The target is a YopX protein domain-containing protein from Maribacter sp.

Target sequence: MKSQELRIGNWVDFEYGETERTYGFETQIEDAEDLVQIEHGNMKCRAIPLTKEWLEKFGFVKKTHSYTKDRISIKEQRKGYYFYHTGMEIKYVHQVQNLYYALTNEELTLKDETVIKD

Starting nanobody, numbered sequentially along the chain: QVQLQESGGGLVQAGGSLRLSCAASGSLSRLFYMGWYRQAPGKQREFVAISFRENTAYAGSVKGRFTISRDNAKNTVYLQMNSLEPEDTAVYYCNVEQYGVHYWGQGTQVTVSA

A model of the two together, with the target as the first chain:
Amino acid sequence: MKSQELRIGNWVDFEYGETERTYGFETQIEDAEDLVQIEHGNMKCRAIPLTKEWLEKFGFVKKTHSYTKDRISIKEQRKGYYFYHTGMEIKYVHQVQNLYYALTNEELTLKDETVIKD
Amino acid sequence: QVQLQESGGGLVQAGGSLRLSCAASGSLSRLFYMGWYRQAPGKQREFVAISFRENTAYAGSVKGRFTISRDNAKNTVYLQMNSLEPEDTAVYYCNVEQYGVHYWGQGTQVTVSA
């Protein structure tokens, strides 16, 4: 995964492990140093597959065949999630974050994790 | 250039508890894994627990009995070991990994008697 695909605040899965066991840590990119280290290959990470649970955590509301937040609608089809207006496939959590930011100039936040902000 | 100092090891009876500490100093970034490995006599060093930001992971053999915690202000990680069993007897090593480089402490002996 290239740092050019990512922004600060994007959710990624940081990988840890020395041998045959790998542990994943889903967390947000905190600063530019994270991006540099991902680009250089010193921080191993994977994109997080988009799921309905992630869309719901971001505050998207289920409609008949889509998930909607504000004016953004994402269709759910048998093989994945697609942006309504273009038909472009959205595969990963960070891609929905970046789409939302591009269209609204606001960051997606987790609906249930807004209790403590500092 | 990272230095690690473990403490808290010792002798304890089965069913007892111990708390290990590891303080890290030196050239630390904001992005590092801190955790614990252990090595029993005649065995290879094995993973015990790891802390990364707000997340933790445990080896299956210690899950539910051991708890890792972290004080980022002090760059210190703790391992609370409860319900200790003789098979937990080992040298416990603190580990820091940052940007693909591992740093190790000197180890602290934990001995669990029947």

All structures and outcomes here are computed predictions, not measurements.

Q: What do R53G and E97I do to the starting nanobody?

A: The design ranks far worse, and both mutations are dropped. In CDR2, R53 forms salt bridges with the target's E30 and D34 and hydrogen-bonds to the backbone of Q28, while E97 in CDR3 rests against the target's Y16. The mutant has no reliable pose to inspect. Taking a positive charge away from an acidic patch is a plausible cause, but E97I could also contribute.

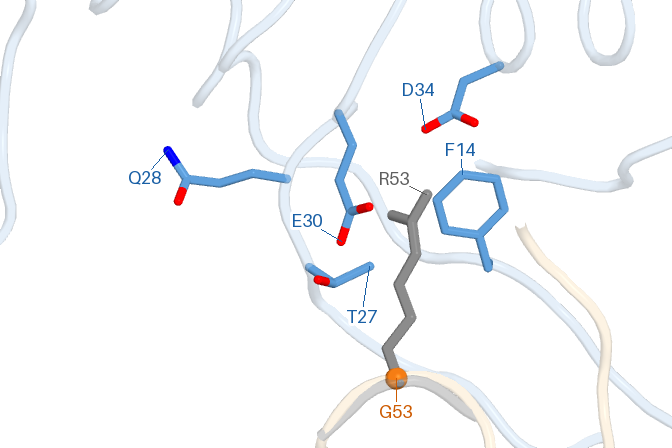
R53G laid onto the earlier pose near target T27, Q28, E30 and D34, with the old side chain gray, the new one orange and target residues blue. Dashes in these pictures mark polar contacts in a single prediction; the text counts only contacts that most of the models share.

Q: How does the nanobody fare with N55Q and Y99F?

A: It ranks better and becomes the best design so far. In CDR2, Q55 keeps asparagine's contact with the target's F25 and adds a hydrogen bond to the backbone of E26, probably thanks to its longer reach. In CDR3, F99 still meets the target's Q37 and N42 but leaves M43. Binder R53 also settles against the target's T27. The new hydrogen bond may explain the gain, though neither mutation is tested alone.

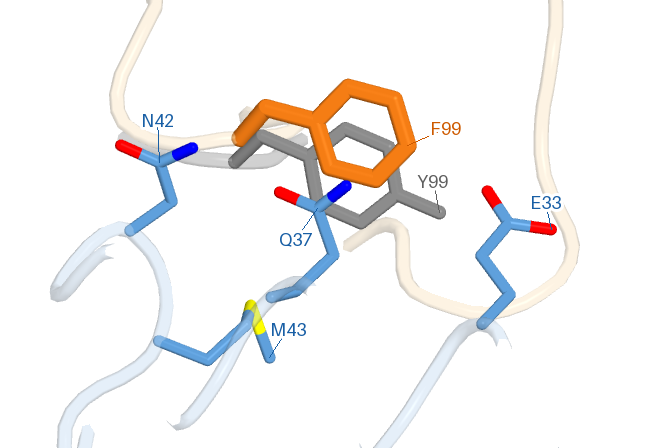
Y99F beside target E33, Q37, N42 and M43.

Q: What happens when F52I and E97I are added?

A: The modelled interface deteriorates sharply, so neither is kept. F52 in CDR2 lies against a hydrophobic patch made of the target's F14, F25 and M43, and the mutant cannot be placed with confidence. Isoleucine may fit that patch poorly, or it may be a poor substitute for E97 beside the target's Y16.

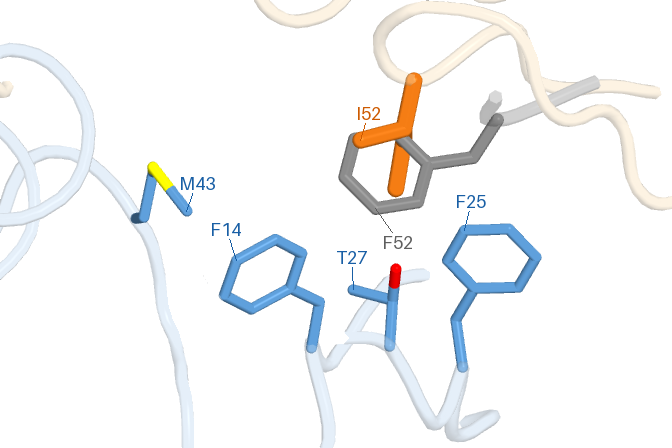
F52I with target F14, F25, T27 and M43.

Q: What about R30H with F52V?

A: This pair ranks far worse and is discarded. Again no dependable pose emerges. R30 in CDR1 starts out in a salt bridge with the target's D31, which a shorter, mostly neutral histidine is unlikely to maintain. Valine, meanwhile, offers the target's hydrophobic patch much less surface than phenylalanine does.

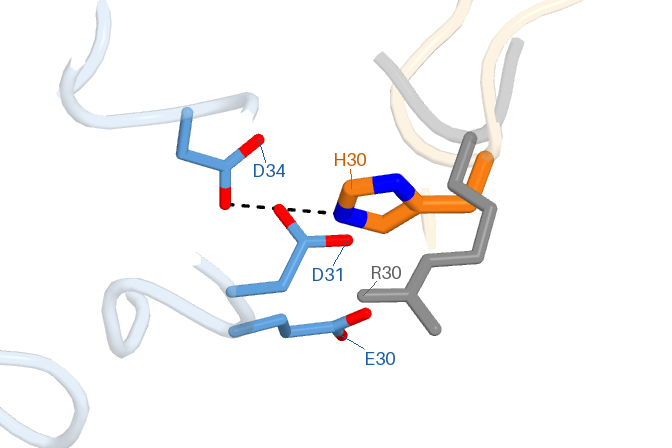
R30H near target E30, D31 and D34.

Q: How do Y33F, F52L and Y58T work together?

A: The modelled interface improves, and all three carry forward. F33 in CDR1 stays on the target's Y16 and F25, L52 stays on F14 and F25, and both let go of M43. Position 58 in CDR2 only grazes the target's Y23 before and after.

Nearby, binder L31 gains the target's F14, and F99 trades N42 for E33, while R53 loses its salt bridge to D34. Slimmer side chains may let the loops settle more comfortably, but the contacts single out no one mutation.

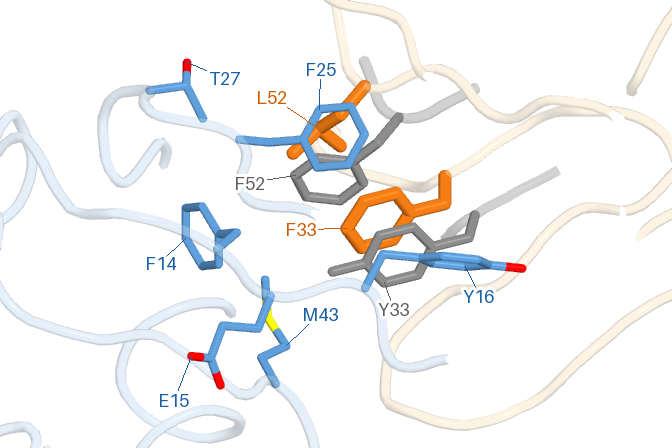
Y33F and F52L among target F14, E15, Y16, F25, T27 and M43.

Q: What comes of L52I and A57V?

A: The design ranks worse, so L52 and A57 stay. I52 adds the target's M43 to F14 and F25, and V57 in CDR2 adds F25 to Y23. Binder R30 shifts from the target's E30 to E33 and D34, while L31 loses D34 and F99 loses E33. Both new side chains branch close to the backbone, which may nudge their neighbours out of place despite the extra packing.

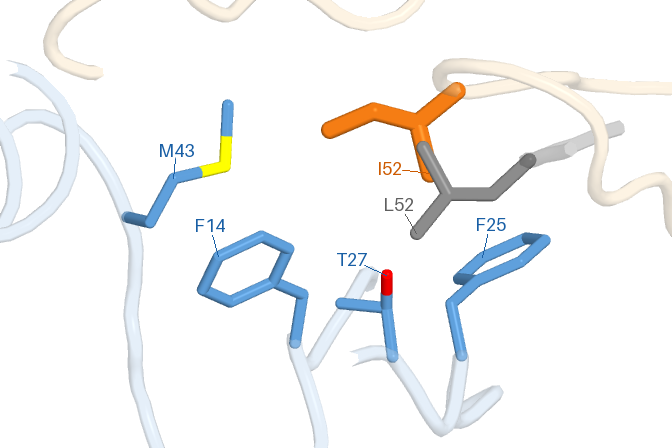
L52I against target F14, F25, T27 and M43.

Q: Where do L31K, T56I and T58Y lead?

A: To a design that ranks worse and is set aside. In CDR1, K31 keeps leucine's contacts with the target's F14 and M43, forms salt bridges with E30 and D34, and hydrogen-bonds to the backbone of Q28. However, binder R30 and R53 both lose packing against the target's E30, so the lysine may be competing with them. CDR2 positions 56 and 58 remain at the fringe of the interface.

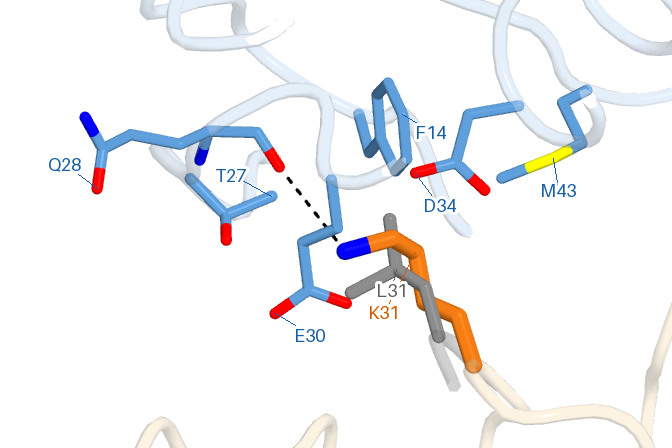
L31K amid target F14, Q28, E30, D34 and M43.

Q: What is the effect of L52W and T58F?

A: The modelled interface deteriorates badly, and both are rejected. W52 keeps the target's F14 and F25 and reaches T27, while F58 hardly meets Y23. Binder L31 loses the target's F14 and D34, although R30 and R53 gain salt bridges to D34. The bulky tryptophan may be crowding L31 out of its site.

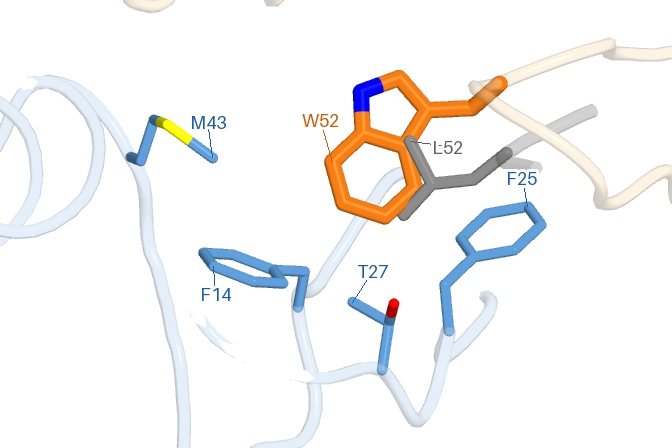
L52W with target F14, F25, T27 and M43.

Q: How does the design respond to L31I and F99Q?

A: It ranks far worse, leaving the best design so far unchanged. L31 touches the target's F14, D34 and M43, but its isomer I31 makes no lasting contact. Q99 keeps only Q37, giving up the target's E33 and M43. Binder F47 and E97 also come away from the target's Y16. Losing nonpolar packing in both CDR1 and CDR3 probably explains the drop.

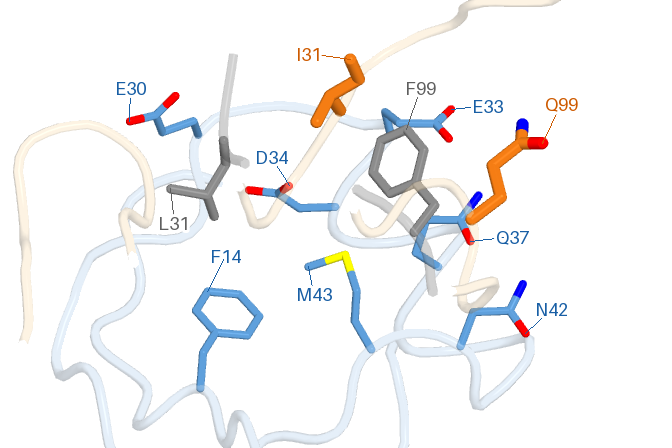
F99Q and L31I near target F14, E33, D34, Q37 and M43.

Q: What if F33Y restores the original tyrosine, alongside S51T?

A: The design ranks worse, and neither mutation stays. Y33 hydrogen-bonds to the backbone of the target's E15 and touches M43, while in CDR2 T51 loses serine's faint contact with F25. Binder R30, E97 and F99 lose the target's E30, Y16 and M43, respectively. Contacts are also gained elsewhere, so the cause is unclear.

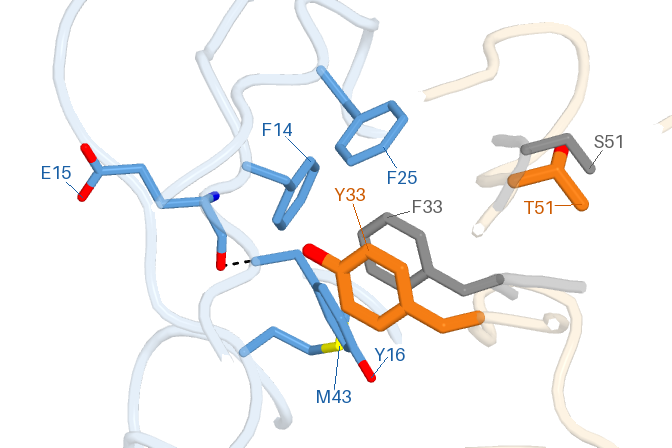
F33Y and S51T beside target F14, E15, Y16, F25 and M43.

Q: What do E97M and F99Y change in CDR3?

A: The design ranks about the same, so the best design so far stands. M97 lies against the target's Y16 just as glutamate does. Y99 keeps the target's E33, Q37 and M43 and adds a hydrogen bond to D34, while binder L31 loses D34. Unless the effects cancel, position 97 seems not to need a charge, and position 99 accepts either ring.

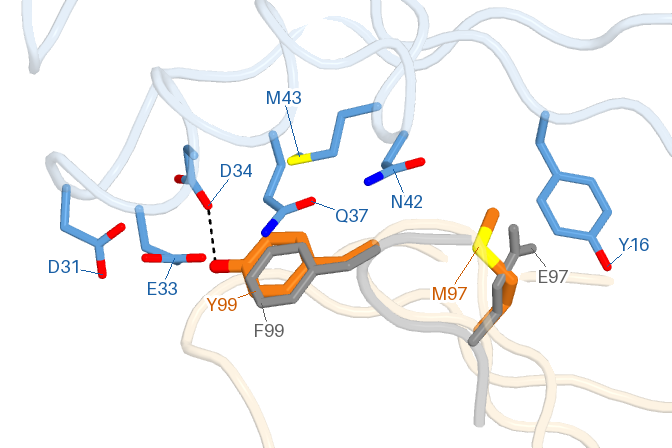
F99Y and E97M with target Y16, E33, D34, Q37 and M43.

Q: How does CDR1 take L31F and F33V?

A: The modelled interface deteriorates severely, and the pair is dropped. No trustworthy pose is found. A ring may sit awkwardly where L31 meets the target's F14, D34 and M43, and valine is probably too short to replace F33 against Y16 and F25.

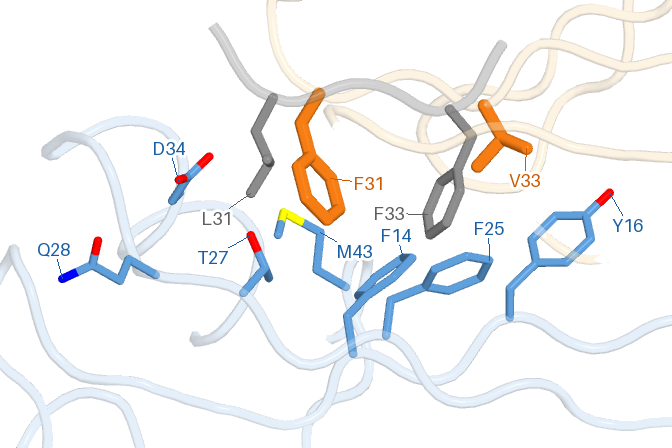
L31F and F33V near target F14, Y16, F25, D34 and M43.

Q: What follows from L31V and A57G?

A: This design ranks far worse and is not kept. The nanobody shifts on the target. V31 keeps M43 and makes a backbone hydrogen bond to N42, but loses F14 and D34. G57 no longer packs against the target's Y23. Binder Y37 and Q55 lose their hydrogen bonds to the target's Y16 and E26, and new polar contacts do not make up the difference. The smaller side chains may no longer anchor the pose.

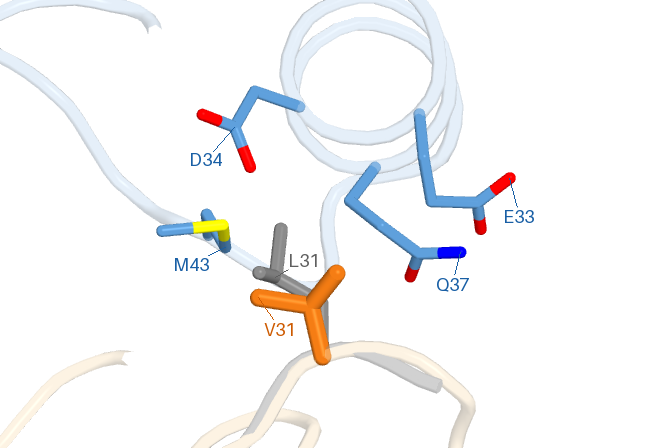
L31V near target E33, D34, Q37 and M43, with the old binder laid onto the new pose.

Q: What happens when L31F joins F33Y and S51T?

A: The design ranks far worse, and all three are discarded. F33Y and S51T without L31F cost less, so the extra loss points to the phenylalanine. The contacts say little about why: F31 touches the same target residues as leucine, Y33 stays on Y16 and F25, and T51 has no stable contact. Shape may matter more here than which residues touch.

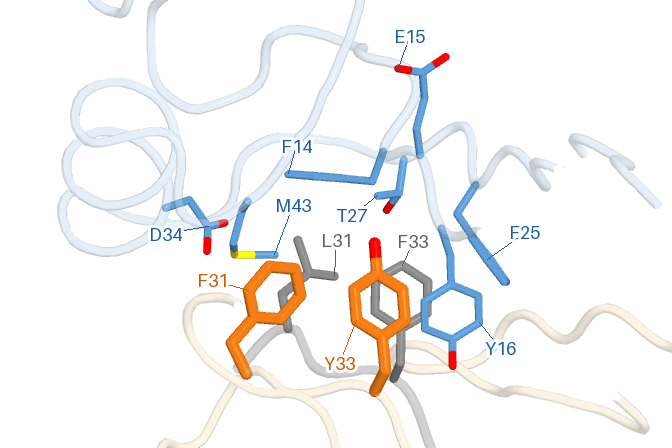
L31F and F33Y among target F14, Y16, F25, D34 and M43.

Q: How do R30K and L52N compare with the best design so far?

A: They rank worse and are left behind. K30 rests against the target's E30, as R30 does by this stage. N52 keeps the target's F25 but loses F14, and binder R53 loses packing on E30. A polar amide on a hydrophobic patch looks the likelier problem.

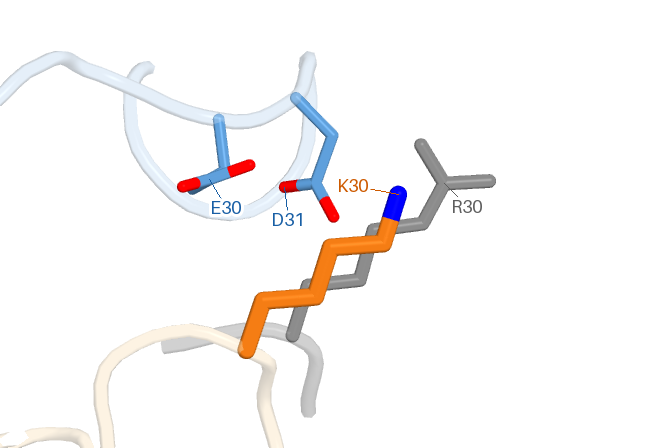
R30K beside target E30 and D31.

Q: And R30K paired with R53K?

A: The modelled interface improves, and both mutations are kept. K30 stays against the target's E30. K53 retains the salt bridge to E30 and packs on T27, but gives up arginine's hydrogen bonds to T27 and the backbone of Q28. Binder L31 now reaches the target's E30 too. Lysine's smaller tip may supply the charge with less crowding, though the contacts do not clearly account for the gain.

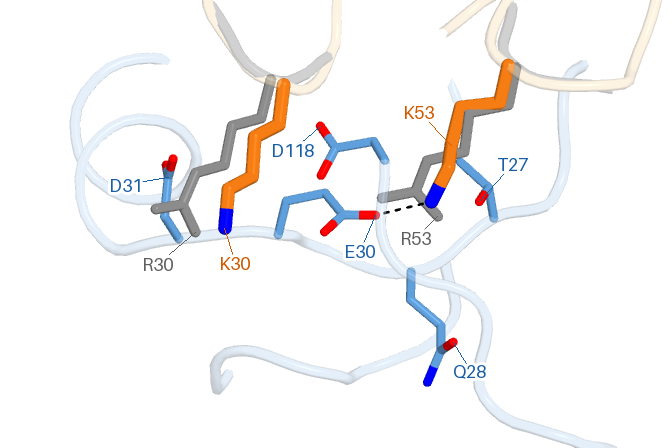
R53K and R30K near target T27, Q28, E30 and D31.

That design is the best overall. It carries R30K, Y33F, F52L, R53K, N55Q, Y58T and Y99F, ranks far better than the start, and has a confidently predicted interface.

Final sequence: QVQLQESGGGLVQAGGSLRLSCAASGSLSKLFFMGWYRQAPGKQREFVAISLKEQTATAGSVKGRFTISRDNAKNTVYLQMNSLEPEDTAVYYCNVEQFGVHYWGQGTQVTVSA

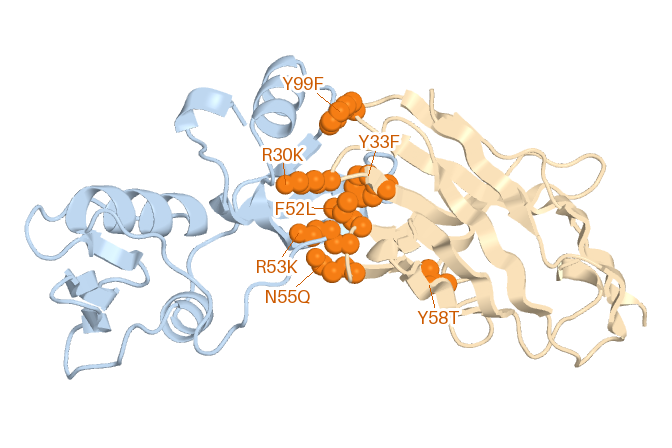
The final complex, with the target pale blue, the binder pale orange and side chains that differ from the start as orange spheres.

So what does this target want? The predictions favor nonpolar side chains of well-matched shape over its F14, Y16, Y23, F25 and M43. On the binder, that means leucine at 31 and 52, phenylalanine at 33 and alanine at 57. Y37, F47 and I50, which are never varied, complete this surface, with Y37 hydrogen-bonding to the target's Y16.

Around that core, the predictions favor positive residues at binder positions 30 and 53 beside the target's E30, with paired lysines ranking best. Glutamine at 55 reaches the target's backbone at E26, and an aromatic ring at 99 covers its E33, Q37 and M43. Glutamate or methionine appears acceptable at 97.

The modelled results argue against replacing L31, putting a very bulky, polar or beta-branched residue at 52, or removing the ring at 33 or 99. Designs with glycine at 53 or 57, or isoleucine at 97, also rank poorly, although most of these lessons rest on combined mutations. Extra salt bridges and hydrogen bonds are no guarantee of better predicted binding, especially when the existing packing suffers.